Client: The target is the bacterial HTH-type transcriptional activator HxlR.

Target sequence: MECKEVDSRPFSYTMSLIDGKWKMHILFWLWRRDVLRYNELKRSLDGVTHKMLSNQLKELEQDRLIIRNEYPQIPPKVEYSLSEKGKSLMPVLHEICHWGKKHIDEEF

Starting antibody Fv: VH: QVQLQESGAEVMKPGASVKISCKATGYTSTLNYMEWVKQRPGHGLEWIGEIDIDDGYTYYNEKFKGKATFTADTSSNTAYMQLSSLTSEDSAVYYCAREFLDNVYWGQGTTLTVSS VL: DIELTQSPATLSVTPGDSVSLSCRASQSVYLNLHWYQQKSHESPRLLIKYVTFLISGIPSRFSGSGSGTDFTLSINSVETEDFGMYFCQQRFRRILTFGGGTKLEIK

Predicted structure:
């Protein structure tokens, strides 16, 4: 069933999962590096506050797009990775990157 | 542009230790990692591990734990790898490598020869 | 760890031939598969990232395809400068692994 023929619920559902200033950027970096520590994510997201990053990560985890792993060691280590559901977005991210690369190349 | 300059070739005796440096110059992105890779003649490329130059956090291939130790000097953007208790198995070319934007840049390689 | 198996080990061709190099992963790496070239006495050089993204400065005769566990690097009309070793590479749980390589040599 094609999305364009029916109401916008499939699109709206998808946007509810990834809409947010940082969510797609978080998914992009986790795709590139497979797993990242909290501080690595904060450094990769220029201008993100601790509060915003923490909230966006919690929402992504609640929506089952990422996995949070906490390791009891000294110092404590918290890592984030894509879930299987999050990995299923990789083809979408891949196409976004292809589209972006094409249009950046045309401008430069 | 990113350039990686490794320290020069080394000839060492078994049981010694050696420290190889890799200095990065040029623009650095939001993530600052240095990868270390071993290549022996007739063998493929083996990843030794990585260091986050910004905070010193390290990740080692289990095979190289106890053999390799990474350090970094954030102010000079230089990474170091120390190889301890050298044997003939450690004779190889050692590369540092770093991702920047959509490319990966490699040092020129440091040839280590361990012979009695 | 994920194993990358490259085939064939050696490919002997004449300049102008078109070739395909295979890389197979022991488990799915989705689209996280990259290709390197290494010529004698040189450092590795990244050709393609994420299966299909050709690196700036790499000739358009190079292309990649595949997903999951099976990947292909294609060279359309091999030139003399293309002879050397080709490696696939992936990262899983921070661990980088490389394939054993395919040597492309002049026939």
């Amino acid at each position: 069933m094609e999305c364009k023929e029916v109401d916008s619920r499939p699109f709206s559902y998808t946007m509810s999962l990834i809409d947010g200033k940082w969510k797609m950027h978080i998914l992009f970096w986790l795709w590139r590096r497979d797993v990242l520590r909290y501080n690595e994510l904060k450094r990769s997201l220029d201008g993100v506050t601790h509060k915003m990053l923490s909230n966006q990560l919690k929402e992504l985890e609640q929506d089952r797009l990422i996995i949070r792993n906490e390791y009891p060691q000294i110092p404590p280590k918290v890592e984030y990775s894509l879930s299987e559901k999050g990995k299923s977005l990789m083809p979408v991210l891949h196409e976004i990157c292809h589209w972006g690369k094409k249009h950046i190349d045309e401008e430069f | 542009q990113v350039q990686l300059q490794e320290s020069g070739a080394e000839v060492m005796k078994p049981g010694a230790s050696v420290k190889i440096s890799c200095k990065a110059t040029g623009y650095t992105s939001t993530l600052n990692y240095m990868e270390w890779v071993k290549q022996r003649p007739g063998h493929g490329l083996e990843w030794i591990g990585e260091i986050d130059i910004d905070d010193g956090y390290t990740y080692y291939n289990e095979k190289f734990k106890g053999k390799a130790t990474f350090t970094a000097d954030t102010s000079s953007n230089t990474a170091y790898m120390q190889l301890s208790s050298l044997t003939s198995e450690d004779s190889a070319v050692y590369y540092c490598a770093r991702e920047f934007l959509d490319n990966v840049y490699w040092g020129q390689g440091t040839t280590l020869t361990v012979s009695s | 760890d994920i194993e990358l198996t490259q085939s064939p080990a050696t490919l002997s061709v004449t300049p102008g031939d078109s070739v395909s190099l295979s890389c197979r992963a022991s488990q799915s790496v989705y689209l996280n598969l990259h290709w390197y070239q290494q010529k004698s006495h040189e450092s590795p050089r990244l050709l393609i990232k994420y299966v299909t993204f050709l690196i700036s400065g790499i000739p358009s005769r190079f292309s990649g395809s595949g997903s999951g566990t099976d990947f292909t690097l294609s060279i359309n009309s091999v030139e003399t400068e293309d002879f050397g070793m080709y490696f696939c590479q992936q990262r899983f749980r921070r661990i980088l692994t490389f394939g054993g390589g395919t040597k492309l040599e002049i026939k």

Consultant: All structures and binding outcomes here are computed rather than measured.

Client: Round one is H:D52N, numbering sequentially along each chain, with H: for heavy, L: for light and no prefix for the target. This CDR-H2 aspartate forms salt bridges with R37 and R43 but lies near E40. Describe the change in predicted affinity.

Consultant: Predicted affinity rises, making this the running best. H:N52 hydrogen-bonds to E40. Replacing repulsion between two acids with a hydrogen bond probably outweighs the lost salt bridges.

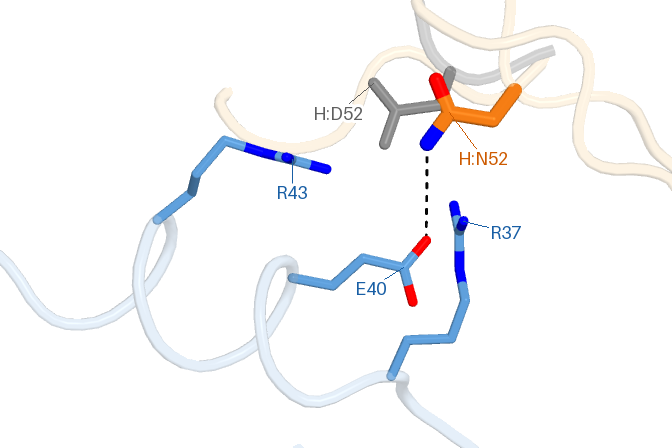
H:D52N beside R37, E40 and R43, with the old side chain gray, the new one orange and target residues blue. Throughout, dashed lines are the polar contacts of just the one model drawn; some don't hold up in repeat predictions, and the text doesn't count them.

Client: Round two is L:F53T, in CDR-L2, where the phenylalanine rests against H94, C97, H98 and K101. Is my colleague right that it is expected to bind more poorly than the running best?

Consultant: Yes, predicted binding is far weaker. No reliable pose emerges, but threonine is probably too small to cover that helical surface as the ring does. L:F53 stays.

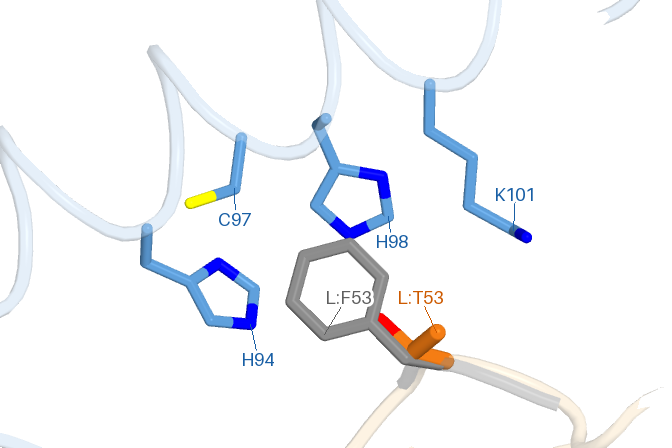
L:F53T laid onto the earlier design's pose, beside H94, C97, H98 and K101.

Client: Round three combines H:Y33P, L:T52D, L:F92M and L:R93K. H:Y33 touches R33 and hydrogen-bonds to E40, L:T52 hydrogen-bonds to H94 and H98, L:F92 contacts K87 and M90, and L:R93 sits near the like-charged K87. Would one anticipate a drop in predicted affinity?

Consultant: Yes, weaker binding is predicted, so none is kept. H:P33 retains R33 but loses E40, L:D52 bonds to both histidines, L:M92 only grazes D34, and L:K93 makes a backbone hydrogen bond with D34. Losing the aromatic contacts may be the cost, though no mutation is isolated.

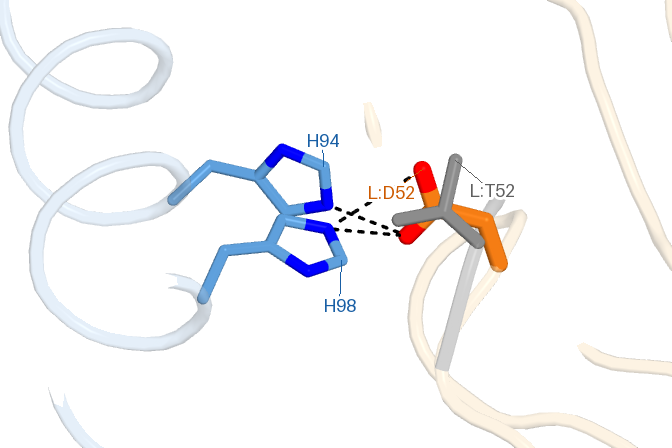
L:T52D beside H94 and H98.

Client: Round four tries H:Y33W, H:Y57A, L:L54W and L:R93N. H:Y33 meets R33 and E40, while H:Y57 lies against R37 and K77 and hydrogen-bonds to E79. L:L54 has no lasting contact, and L:R93 is near K87. How does predicted affinity change?

Consultant: It falls sharply, and the set is dropped. With no dependable pose, I can only suspect that replacing both heavy-chain tyrosines removes useful hydrogen bonds and packing.

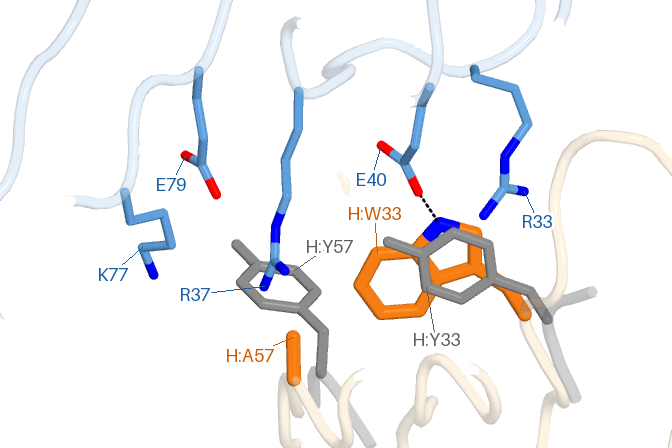
H:Y33W and H:Y57A with R33, R37, E40, K77 and E79.

Client: Round five is L:T52D alone, at the CDR-L2 threonine that leans on H94 and hydrogen-bonds to it and H98. My colleague thinks predicted binding is poorer. What is your opinion?

Consultant: It is predicted to bind more strongly, and joins H:D52N in the running best. Aspartate keeps both hydrogen bonds and now rests against H98. A carboxylate may suit histidines better than a hydroxyl does, particularly if they are partly protonated. Round three's loss therefore probably involves its other mutations.

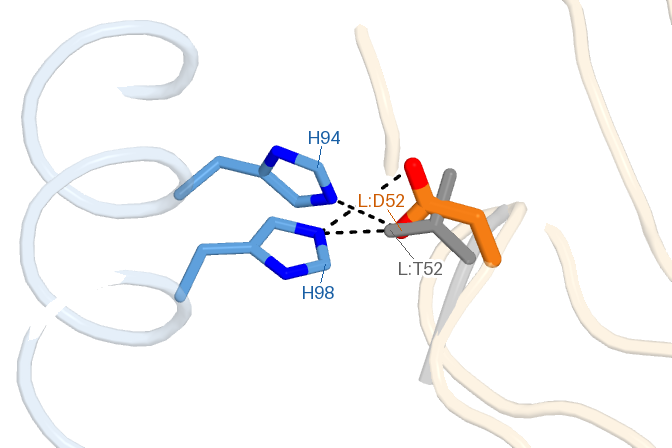
L:T52D with the target's H94 and H98.

Client: Round six combines H:T30P, H:E50R, H:F100G and H:L101D. H:T30 touches W29, and H:E50 forms a salt bridge with R33. In CDR-H3, H:F100 has no stable contact and H:L101 just brushes R32. Would this variant be expected to bind less well?

Consultant: No, better binding is predicted, and all four enter the running best. H:P30 sits against R43 and S44, with a backbone hydrogen bond to R43. R32 gains a backbone hydrogen bond with H:G100 and a salt bridge with H:D101, while H:R50 has no steady partner. The new contacts plausibly outweigh the lost bridge to R33, but the credit cannot be divided.

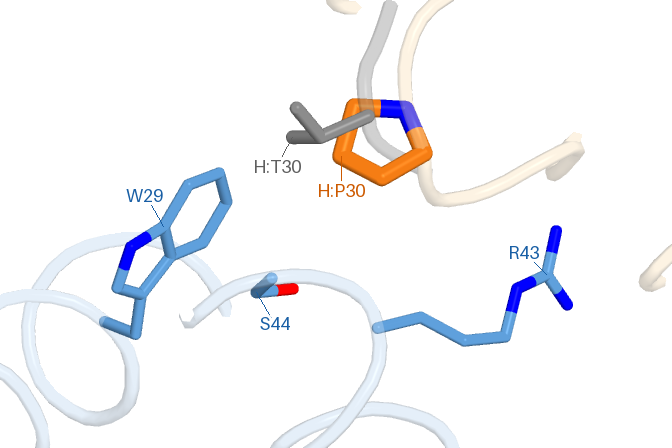
H:T30P with W29, R43 and S44.

Client: Round seven brings H:N52Q, H:G100L, L:Y30S and L:R91Q. H:N52 hydrogen-bonds to E40, and H:G100 to R32. L:Y30 bonds to W31 and E84 and covers K87, S88 and M90, while L:R91 touches R33 and D34. Describe the effect on predicted affinity.

Consultant: Predicted affinity falls steeply, so the running best stands. H:L100 has no steady contact, and the others make only glancing ones: H:Q52 with R37, E40 and R43, L:S30 with P91, and L:Q91 with R32 and R33. Loosening several anchors together is the likely cause.

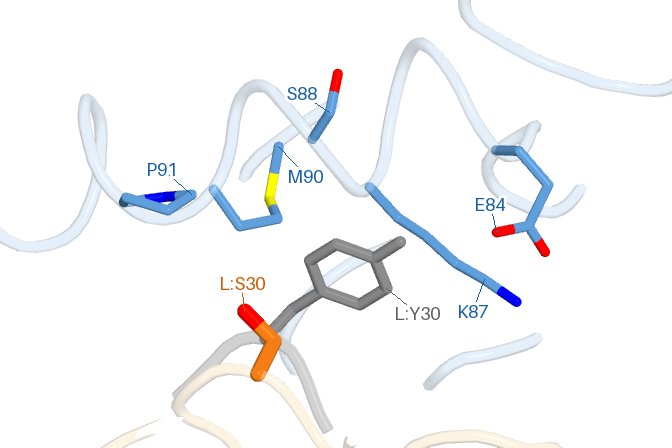
L:Y30S with E84, K87, S88, M90 and P91.

Client: Round eight is H:Y33W, H:Y57L, H:D101G and L:F53W. H:Y33 bonds to E40, H:Y57 meets R37, K77 and E79, H:D101 pairs with R32, and L:F53 covers H94, C97, H98 and K101. Is my colleague right that poorer binding is expected?

Consultant: Yes, modelled binding is much poorer, and nothing carries forward. There is no trustworthy pose to explain it. The tryptophans may crowd their sites, or the loss of H:Y57 may matter.

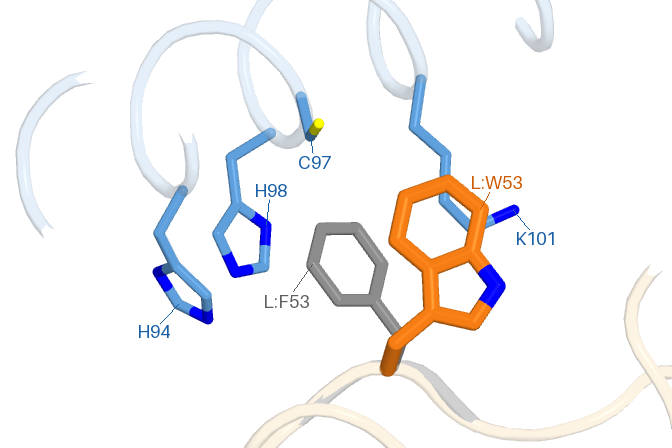
L:F53W laid onto the earlier design's pose, near H94, C97, H98 and K101.

Client: Round nine, H:D101N, neutralizes the CDR-H3 aspartate paired with R32. Would it be expected to bind less well than the running best?

Consultant: No, comparable binding is predicted, and H:D101 stays. Asparagine only skims R32, which suggests that the salt bridge adds little, perhaps because burying the charges costs about what pairing them gains.

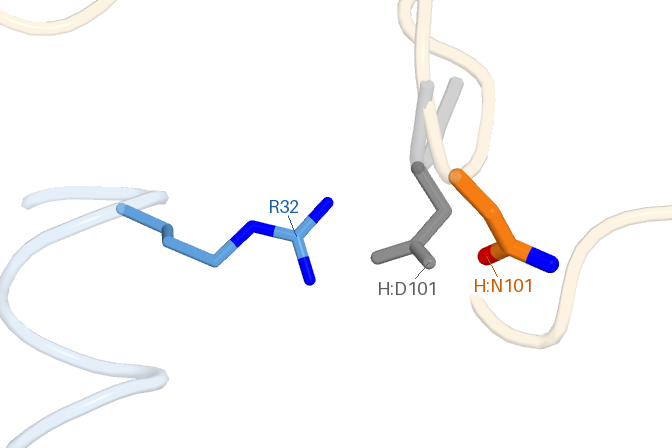
H:D101N beside R32.

Client: Round ten is L:R93K alone. This CDR-L3 arginine, near K87, now has a salt bridge with E84 and a backbone hydrogen bond with D34. What happens to predicted affinity?

Consultant: It drops a long way, so arginine stays. The variant has no reliable pose to inspect. Since charge is conserved, arginine's reach or its broad hydrogen-bonding group probably matters.

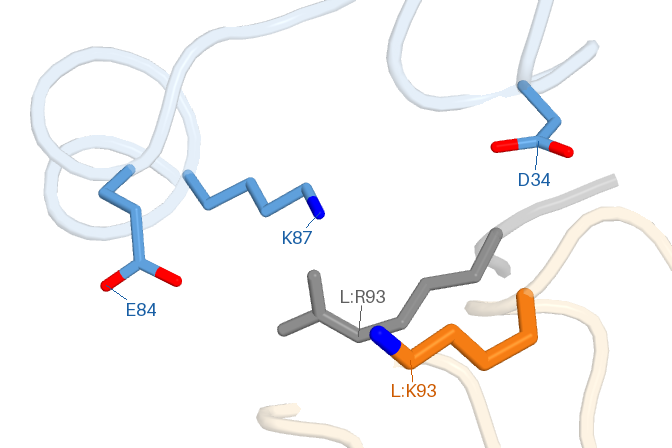
L:R93K with D34, E84 and K87.

Client: Round eleven is L:I95P, at a CDR-L3 position with no consistent target contact. My colleague thinks it is predicted to bind more poorly. Is that so?

Consultant: Yes, the prediction agrees, and isoleucine stays. Proline makes no steady contact either, so direct contacts do not explain the loss. Among shifts elsewhere, L:Y30 loses its hydrogen bonds to W31 and E84, perhaps because proline reshapes the neighboring loop.

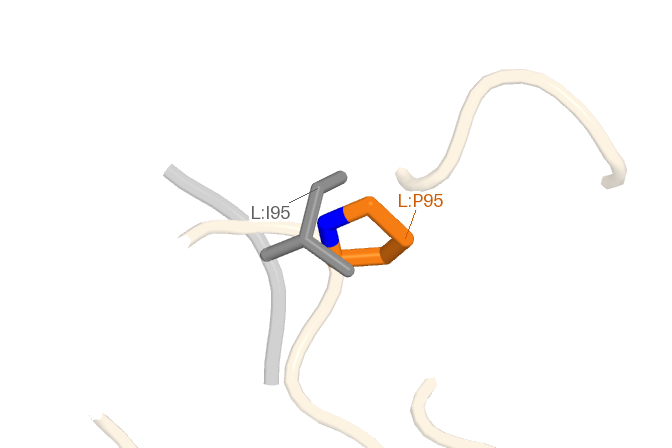
L:I95P, with no target residue close enough to draw.

Client: Round twelve is L:Y30L. This CDR-L1 tyrosine hydrogen-bonds to W31 and E84 and lies across K87, S88 and M90. Would one anticipate lower predicted affinity?

Consultant: Yes, weaker binding is predicted, and tyrosine is retained. Leucine still touches K87 and M90 but loses S88 and both hydrogen bonds. Hydrophobic bulk apparently does only part of the job.

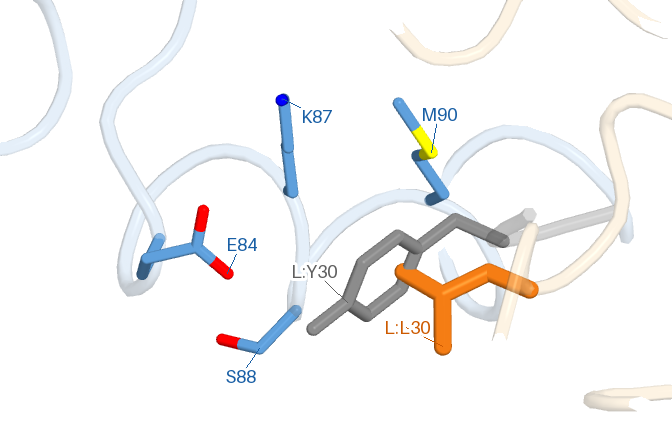
L:Y30L with E84, K87, S88 and M90.

Client: Round thirteen is L:R94K, in CDR-L3. The arginine has a backbone hydrogen bond with D34, a hydrogen bond to Y71 and a salt bridge with E79. Describe the change in predicted affinity.

Consultant: Predicted affinity falls sharply, so L:R94 remains. Lysine keeps D34 and E79 and touches V35, but loses Y71 and sits near the positive K77. Arginine's branched tip probably engages Y71 and E79 together in a way a single amine cannot.

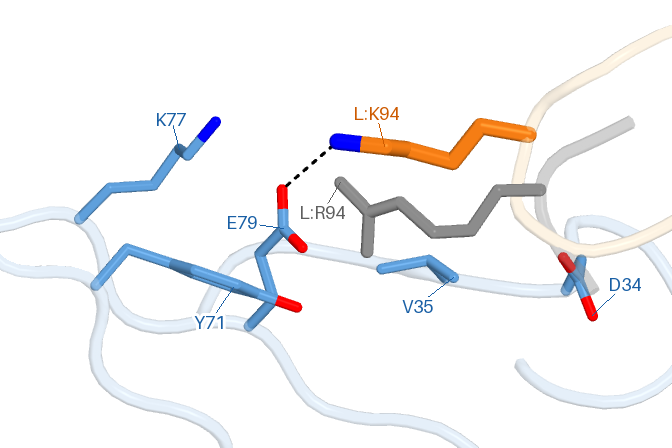
L:R94K with D34, V35, Y71, K77 and E79.

Client: Round fourteen is H:Y57Q, at the CDR-H2 tyrosine that lies against R37 and K77 and hydrogen-bonds to E79. Is it expected to bind more poorly, as my colleague thinks?

Consultant: Yes, far more poorly by prediction, and it is discarded. Glutamine keeps only R37. The ring probably supplies a flat surface for the long basic side chains while positioning its hydroxyl at E79. Losing it may also contribute in rounds four and eight.

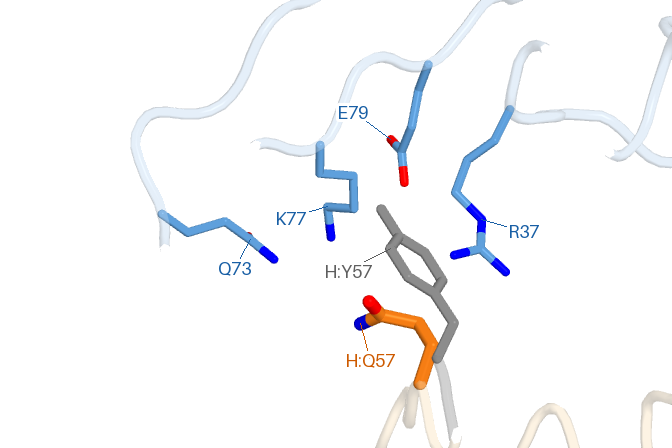
H:Y57Q with R37, Q73, K77 and E79.

Client: Round fifteen is L:N32Y, where the CDR-L1 asparagine hydrogen-bonds to the backbone of W31. Would it be expected to bind less well?

Consultant: Yes, much weaker binding is predicted, and asparagine stays. No convincing pose emerges, but tyrosine is plausibly too bulky where a short amide reaches the target's backbone.

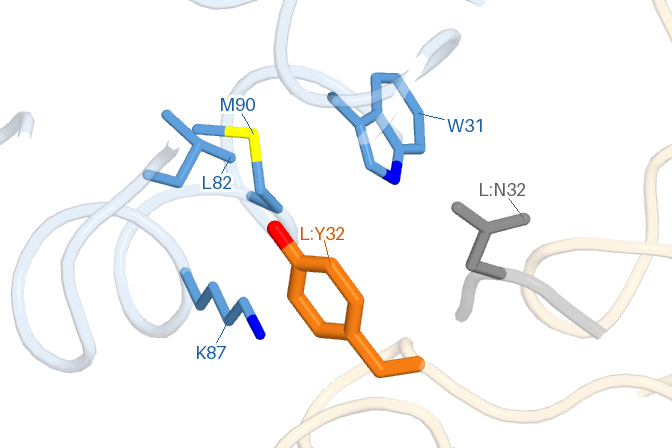
L:N32Y with W31, L82, K87 and M90.

Client: Round sixteen is H:P30F. The CDR-H1 proline touches R43 and S44, with a backbone hydrogen bond to R43. How does predicted affinity respond?

Consultant: It falls, so proline stays. Phenylalanine contacts W29, R32 and R33 instead. The original threonine also touches W29, so engaging R43 and S44 may be the more useful arrangement.

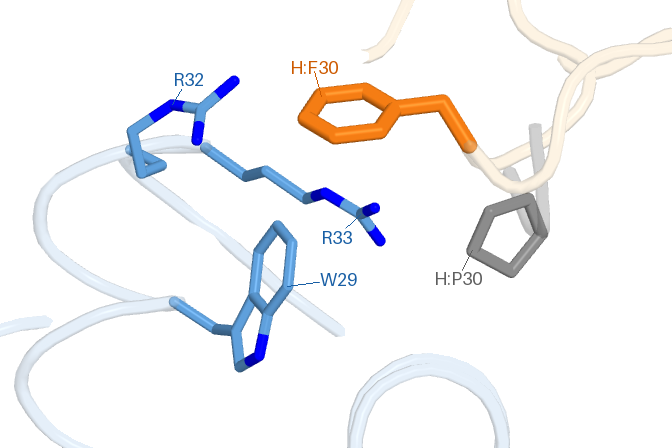
H:P30F with W29, R32 and R33, the old binder laid onto the new pose.

Client: Which design is best overall?

Consultant: The one from round six, carrying H:T30P, H:E50R, H:D52N, H:F100G, H:L101D and L:T52D. It is predicted to bind far better than the start, with moderate confidence in the modelled interface.

Final sequence: VH: QVQLQESGAEVMKPGASVKISCKATGYTSPLNYMEWVKQRPGHGLEWIGRINIDDGYTYYNEKFKGKATFTADTSSNTAYMQLSSLTSEDSAVYYCAREGDDNVYWGQGTTLTVSS VL: DIELTQSPATLSVTPGDSVSLSCRASQSVYLNLHWYQQKSHESPRLLIKYVDFLISGIPSRFSGSGSGTDFTLSINSVETEDFGMYFCQQRFRRILTFGGGTKLEIK

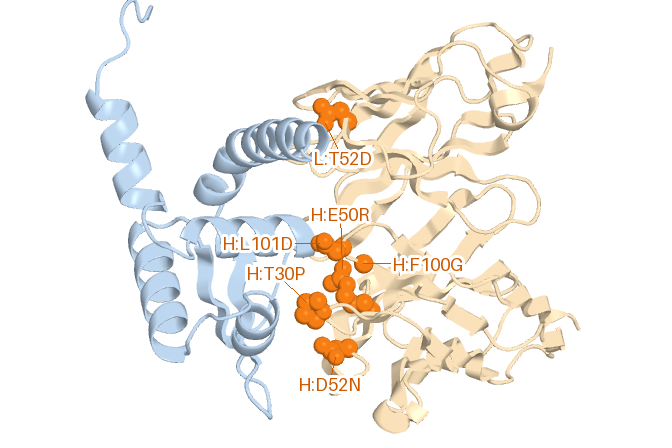
The final complex, with the target pale blue, the binder pale orange and side chains that differ from the start as orange spheres.

Client: What does this target want from a binder?

Consultant: Along the target's helical stretch from E84 to K101, the predictions favor tyrosine at L:30, for both packing and hydrogen bonds, and phenylalanine at L:53, with aspartate at L:52 facing H94 and H98. They favor a compact asparagine at L:32 beside W31, and arginines at L:93 and L:94 to reach E84 and E79.

On the heavy chain, they favor tyrosine at H:57 against R37, K77 and E79, neutral asparagine at H:52 beside E40, and proline over phenylalanine at H:30. H:Y33 and H:G100 also make hydrogen bonds, though their evidence comes only from combined mutations, while H:101 accepts aspartate or asparagine.

The predictions disfavor an acid at H:52, smaller replacements for the contacting aromatics, a bulky ring at L:32 and proline at L:95. They also disfavor lysine at L:93 or L:94, where matching arginine's charge does not appear to be enough.